Mutating a minibinder against a plant RING-type E3 ubiquitin transferase

The target is a RING-type E3 ubiquitin transferase from Brassicaceae.

Target sequence: MSIRTSDIVEVMITTVANLPRNLESTNTVKIYLHDVFREVVEDVRETVIHLRSSHIHLKPRGGFTSPHLYELLRYRSVPESRHLGQTIAHKINQRLANDNSLREPVFVTVNVNFIKEERWISLSPSTLHVSPPSKGASREVLQRLVKEQRVEPKDLDGKSETQCSICIVAFCKSRECIIELPECKHLFHEDCLFEWLARQNSCPLCRSVPNPF

Starting binder sequence: DDGSTLDFSLIVRFDGDDVILTFDFPDDDRPTVDSFLERDGDDVIIQLYIRDSDGVLIIFFLRVREQ

Structure prediction before any mutation:
Amino acid sequence: MSIRTSDIVEVMITTVANLPRNLESTNTVKIYLHDVFREVVEDVRETVIHLRSSHIHLKPRGGFTSPHLYELLRYRSVPESRHLGQTIAHKINQRLANDNSLREPVFVTVNVNFIKEERWISLSPSTLHVSPPSKGASREVLQRLVKEQRVEPKDLDGKSETQCSICIVAFCKSRECIIELPECKHLFHEDCLFEWLARQNSCPLCRSVPNPF
Amino acid sequence: DDGSTLDFSLIVRFDGDDVILTFDFPDDDRPTVDSFLERDGDDVIIQLYIRDSDGVLIIFFLRVREQ
């Protein structure tokens, strides 16, 4: 029997609703912060979850920008504040752009799970030892992404994405190198992606594990 | 009311098509829990609406892979 471990951050916007104009002039974001310790026993089809949950309220008077949300989260000592600021800002702005009935000020509810998972795996005769997983992507994965997955700005024609989902800066307005993840094909600035991958071994948009192999 | 905390354990067991939730709250004061389940492929999305004895609402949104 062997154990595999992983660290995952999940972010979900659960509601976005108009606030009454006569009662509030400022956006409100309620964030549920959950520390989730998850044990998966595959032979038994059972998952044991230990939870520690809390919440905070943000009043982002500067709007839903990545830097502004990062600043507010950092002052509250929220883990992964740079990543969370970027992801939450992106998801809120996407909802506002896609729903014309929404007007600021809005009330937003966000669920954030900081997951540590242990998976109990039966050993087979062909499977003897497995290296422990790292918290983020390995140095070898990062080096291979730089070597094999860079996209030149001239080659962005025909790609579906026009901006980095991490920093929300258009690729045409940035001089940074661009990385395309090999499995999901999502595009990010190299520095933005590597800051994320140093902490989380997953795609910032779809959470698939980047596998250069 | 920032900074409220709640500690508890949840066992999710898959038994055929059934999903069985077992809660273990360590305090003598048991909260009220409303739970909602939604399937998304191999995953089950669990939404919990928990009110503690003081009436504070905590919303928990969890995705669990069905094995």

Every structure and outcome described here comes from computation, and none from measurement.

The first mutant changes L to S at binder position 10, and it is predicted to weaken binding. In the starting design, L10 lies in the binder's first strand, where it hydrogen-bonds backbone to backbone with target I49 and rests its side chain against that residue. The mutant cannot be placed reliably on the target. A small polar serine probably fails to supply the hydrophobic contact that supports this strand pairing. The starting design remains the incumbent, the best design so far.

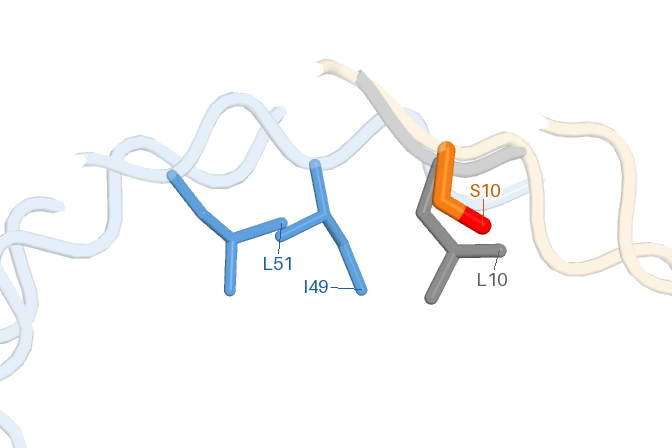
L to S at position 10, overlaid on the earlier pose near target I49 and L51, with the old side chain gray, the new one orange and target residues blue. Only one of the repeated predictions is pictured each time, with dashes for its possible hydrogen bonds; a bond that most other predictions lack is treated as absent in the text.

Changing D to E at position 7 and R to E at position 13, both in the first strand, leaves predicted binding about the same. The longer acid at 7 keeps the packing and salt bridge with target R52. Binder R13 only grazes the target, whereas E13 puts a negative charge near target E46, with no evident net cost. Neither mutation is kept.

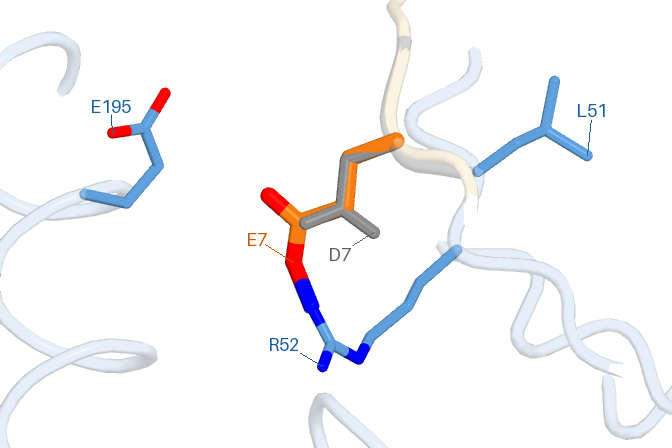
D to E at position 7, with the old binder overlaid on the new pose, near target L51, R52 and E195.

L to Y at position 57, in the binder's fifth strand, is predicted to be tolerated, without benefit. The leucine hardly reaches target K30 and Y32. With tyrosine, a backbone hydrogen bond forms to Y32, while binder F61 loses one to target N111. These changes may offset each other, and the incumbent stands.

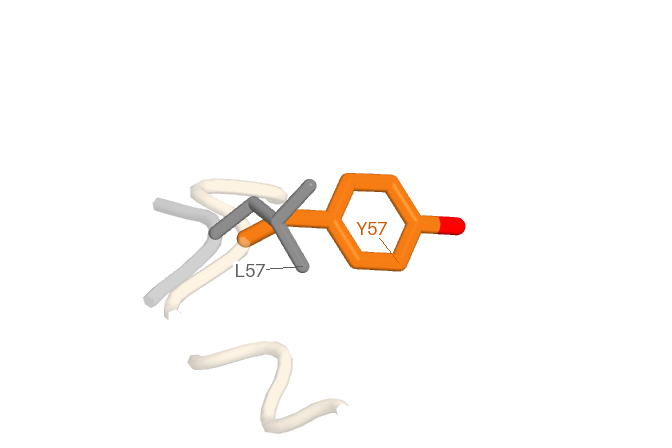
L to Y at position 57, with no target residue near enough to be drawn.

The next mutant combines F to Y at position 60 with L to I at position 62, and it matches the incumbent in silico. In the fifth strand, Y60 still lies against target H34 and L51, giving up V36 for contact and a hydrogen bond with S53. Residue 62 shifts from target I49 to L51. Binder I59 and F61 also lose some contact, so the interface seems rearranged without being improved. Both mutations are dropped.

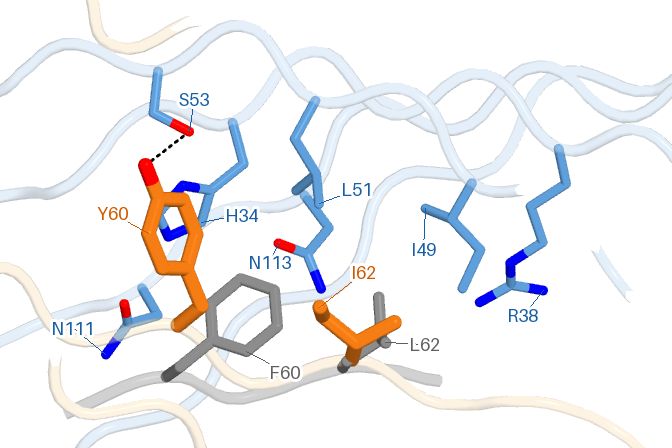
F to Y at position 60 and L to I at position 62, among target residues including H34, I49, L51 and S53.

L to F at position 6, together with L to K at position 10, is predicted to be severely damaging. These first-strand leucines pair through their backbones with target S53 and I49, respectively, and the mutant has no dependable binding arrangement. Placing a charged lysine against hydrophobic I49 is a plausible cause, consistent with the serine result, although the phenylalanine may contribute. The incumbent keeps both leucines.

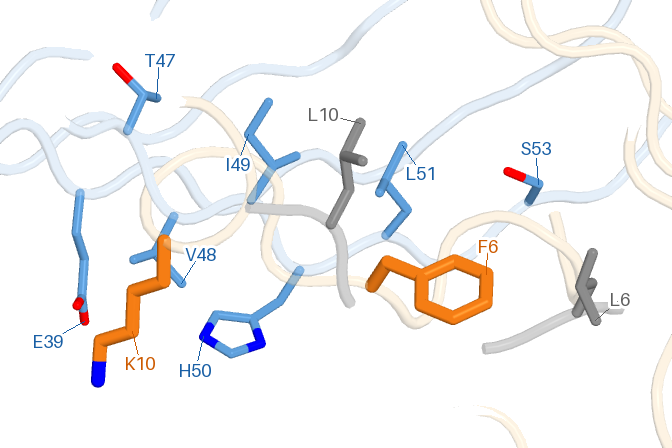
L to F at position 6 and L to K at position 10, overlaid on the earlier pose near target T47, I49, L51 and S53.

With I to T at position 58, the mutant outperforms the incumbent in silico. This fifth-strand residue leans on target Y32 both before and after. Threonine retains the beta-branched shape that suits a strand while being smaller and more polar, but the contacts do not explain the gain. T58 is carried forward in the new incumbent.

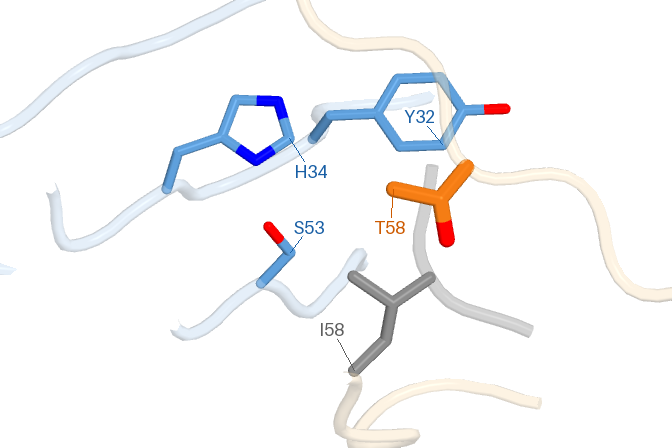
I to T at position 58, shown with target Y32, H34 and S53.

F to N at position 61 makes little difference to predicted binding. The ring in the fifth strand covers target M12 and T14, whereas asparagine reaches only M12, and binder Q67 also loses its contacts with target V40 and R119. The backbone hydrogen bonds from position 61 to target N111 and N113 survive, which may be why the ring is dispensable. F61 stays.

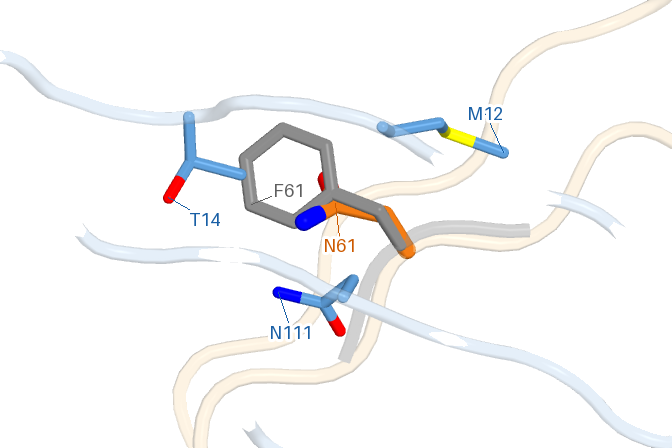
F to N at position 61, with the old binder overlaid on the new pose, beside target M12, T14 and N111.

Pairing D to E at position 7 with S to T at position 9 is predicted to strengthen binding. Binder E7 still lies against target R52, though its salt bridge moves to target R139 in this model. T9 keeps serine's hydrogen bond to target H50 and adds packing against it, plausibly through its extra methyl group. Since E7 also appeared in a neutral mutant, it is tempting to credit T9, but neither mutation is tested alone. Both enter the incumbent.

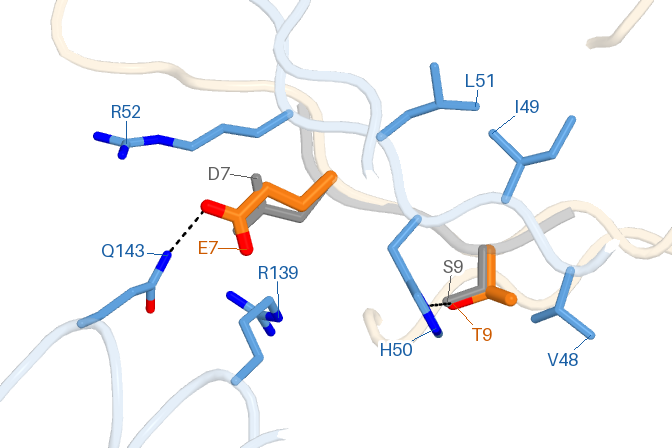
D to E at position 7 and S to T at position 9, with the old binder overlaid on the new pose, near target H50, R52 and R139.

F to I at position 60 is predicted to be advantageous. In the incumbent, the phenylalanine touches target H34, L51 and S53. Isoleucine retains only H34, and binder T58 loses its packing with target Y32, so the contacts offer no explanation. Isoleucine's preference for strands might help, though that is conjecture. This mutant becomes the incumbent.

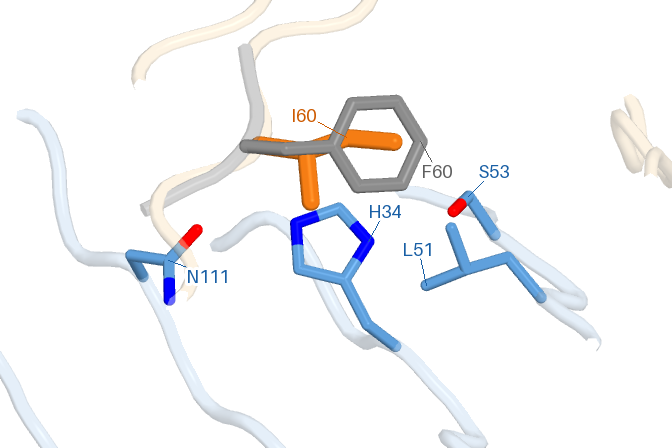
F to I at position 60, shown with target H34, L51, S53 and N111.

Mutating G to Q at position 3, in the loop before the first strand, is neutral in silico. Glycine makes a main-chain hydrogen bond with target H55, while glutamine instead rests against target I56. One kind of contact apparently substitutes for the other, and the glycine is retained.

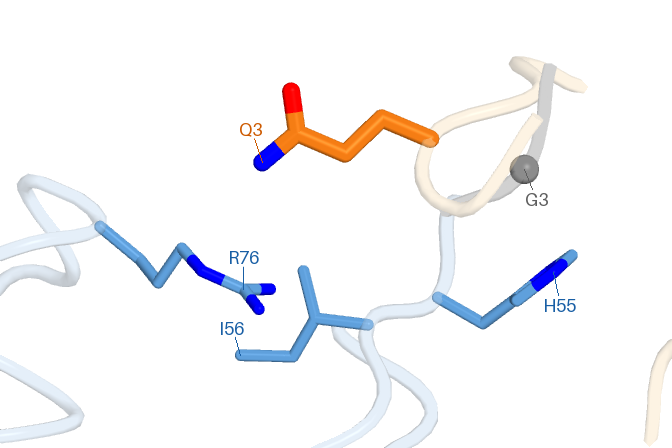
G to Q at position 3, near target H55, I56 and R76.

A mutant carrying F to Q at position 14 and E to Y at position 66 performs about as well as the incumbent in silico. In the first strand, Q14 preserves both backbone pairing and packing with target R45. In the terminal loop, Y66 gives up the salt bridge to R45, but lies against target V40 and R45 and hydrogen-bonds to T47 and the R45 backbone. Binder D42 now forms a salt bridge with R45, perhaps compensating for the lost acid. The mutant is set aside.

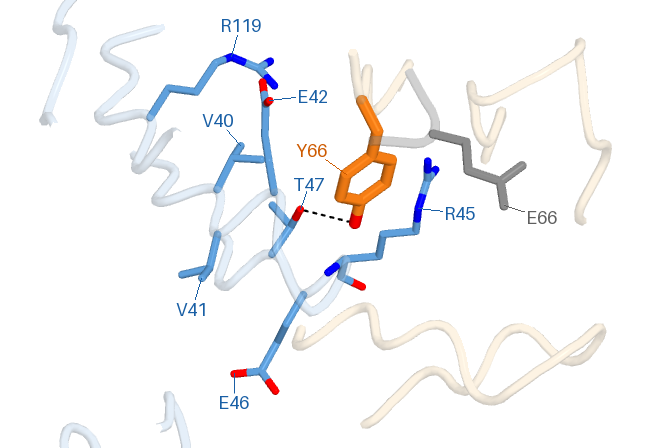
E to Y at position 66, among target residues including V40, R45 and T47.

I to M at position 11 is predicted to be tolerated. The first-strand isoleucine sits against target E46 and V48, which the more flexible methionine only brushes. Elsewhere, binder T5 loses contact with target R52, while binder R13 gains packing with target E46 and binder D2 a hydrogen bond to target H57. Close packing at 11 seems inessential, but the incumbent is unchanged.

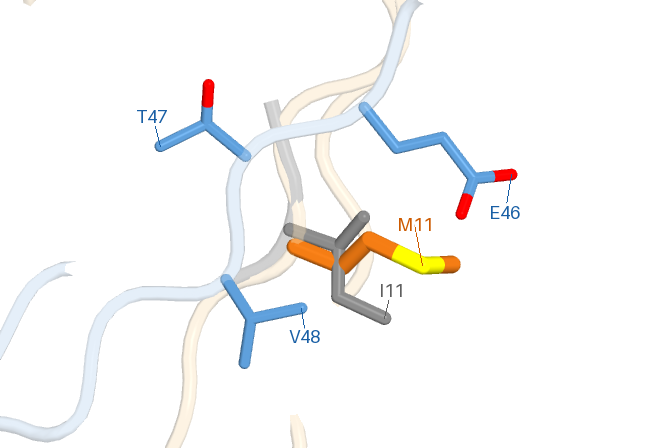
I to M at position 11, beside target E46, T47 and V48.

Predicted binding holds steady with I to V at position 60 and F to V at position 61. Binder V60 still meets target H34. V61 loses target T14 but keeps its packing with M12 and N111 and its backbone hydrogen bonds to N111 and N113. Small, strand-friendly side chains appear sufficient here, though neither is adopted.

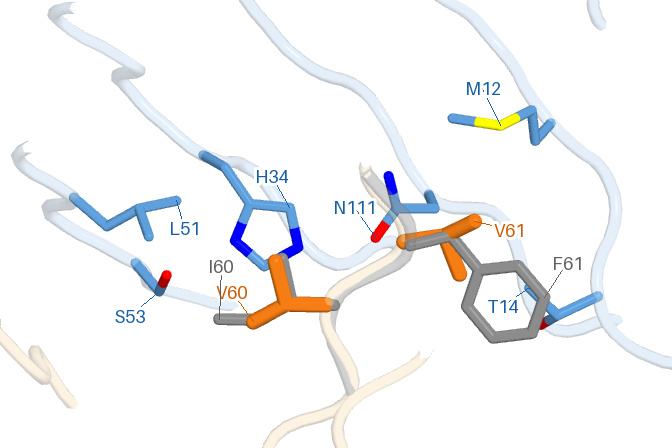
I to V at position 60 and F to V at position 61, near target M12, T14, H34 and N111.

I to S at position 59 has no appreciable effect in silico. Like isoleucine, serine touches target Y32 and makes a backbone hydrogen bond to target H34. Binder D2 gains a hydrogen bond to target H57, and binder F61 loses its bond to target N111. This fifth-strand site seems not to need a large hydrophobic group, in contrast to position 10. The incumbent keeps I59.

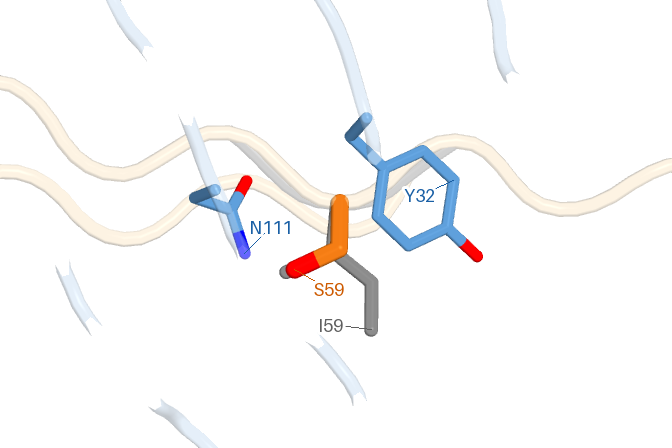
I to S at position 59, with the old binder overlaid on the new pose, near target Y32 and N111.

E to R at position 7, combined with I to V at position 59, is predicted to be tolerated. In the current incumbent, E7 lies against target R52 without a salt bridge, and arginine keeps that contact despite the reversed charge. V59 preserves the contacts with target Y32 and H34. Charge at 7 therefore seems to matter little, and neither mutation is carried forward.

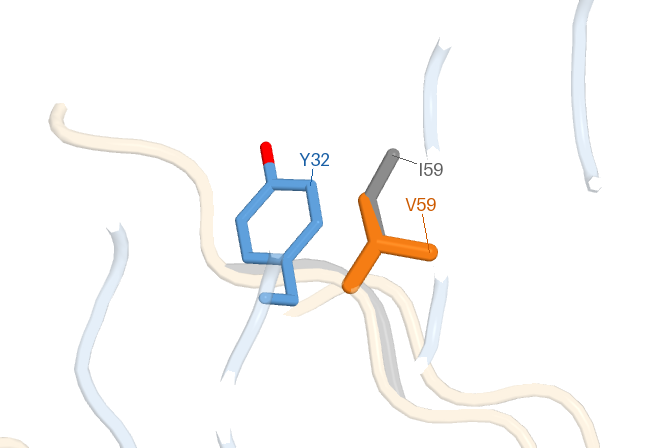
I to V at position 59, with the old binder overlaid on the new pose, beside target Y32.

R to N at position 13 leaves the design level with the incumbent in silico. Both side chains only skim target R45 and E46, which suggests that this first-strand position is peripheral. New contacts from binder D2 to target H57 and from binder Q67 to target E42 bring no net gain, so R13 stays.

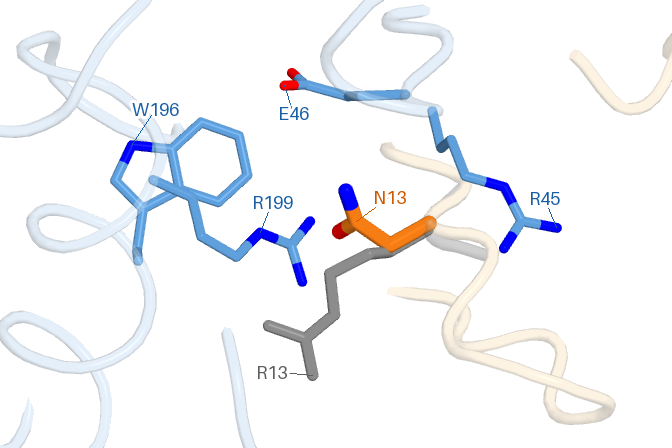
R to N at position 13, with the old binder overlaid on the new pose, near target R45, E46, W196 and R199.

On its own, F to V at position 61 is predicted neither to strengthen nor to weaken binding. Valine again gives up target T14 while holding M12, N111 and the backbone hydrogen bonds. Binder T58 and I60 pick up packing with target Y32 and L51, respectively. As with asparagine, the backbone seems to count for more than the ring, and the incumbent stands.

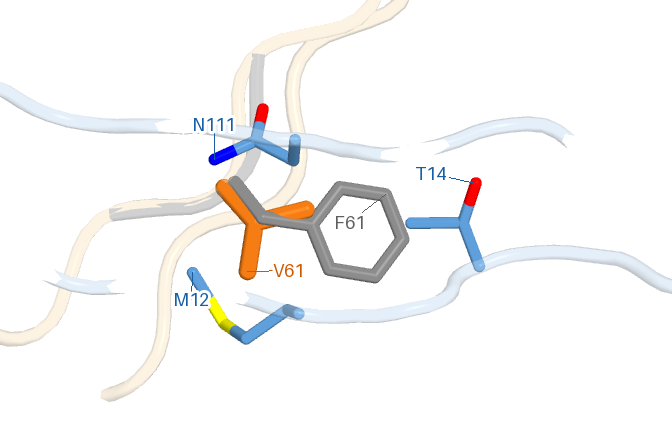
F to V at position 61, shown with target M12, T14 and N111.

The best design overall carries D to E at position 7, S to T at position 9, I to T at position 58 and F to I at position 60. It far outperforms the starting design in silico, and its interface is predicted with confidence.

Final binder sequence: DDGSTLEFTLIVRFDGDDVILTFDFPDDDRPTVDSFLERDGDDVIIQLYIRDSDGVLTIIFLRVREQ

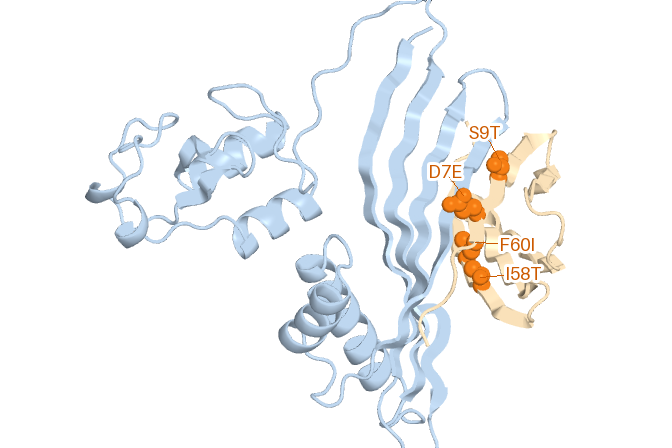
The whole final complex, with the target pale blue, the binder pale orange and the side chains that differ from the start as orange spheres.

The predictions favor a binder that meets this target's strands with strands of its own. Binder positions 6, 8, 10, 12 and 14 pair backbone to backbone with target S53, L51, I49, T47 and R45. Along that run, the favored design places hydrophobic F8 and L10 against target L51 and I49, and a threonine at 9 that both hydrogen-bonds to and packs against target H50. Position 7 meets target R52 and accepts either charge.

The binder's fifth strand adds backbone hydrogen bonds to target Y32, H34, R38, N111 and N113. Here the predictions favor threonine at 58 and a compact, beta-branched residue, isoleucine or valine, at 60 against target H34. Positions 59 and 61 accept smaller or polar side chains, and the substitutions tried at 3, 11, 13, 14, 57 and 66 make little difference.

The main thing to avoid is a small polar residue at position 10, and probably a charged one too; an aromatic residue at 6 remains suspect because it is tried only alongside that lysine. Extra bulk and extra contacts do not reliably improve predicted binding, so the priority is to preserve the strand pairing and the leucine against target I49.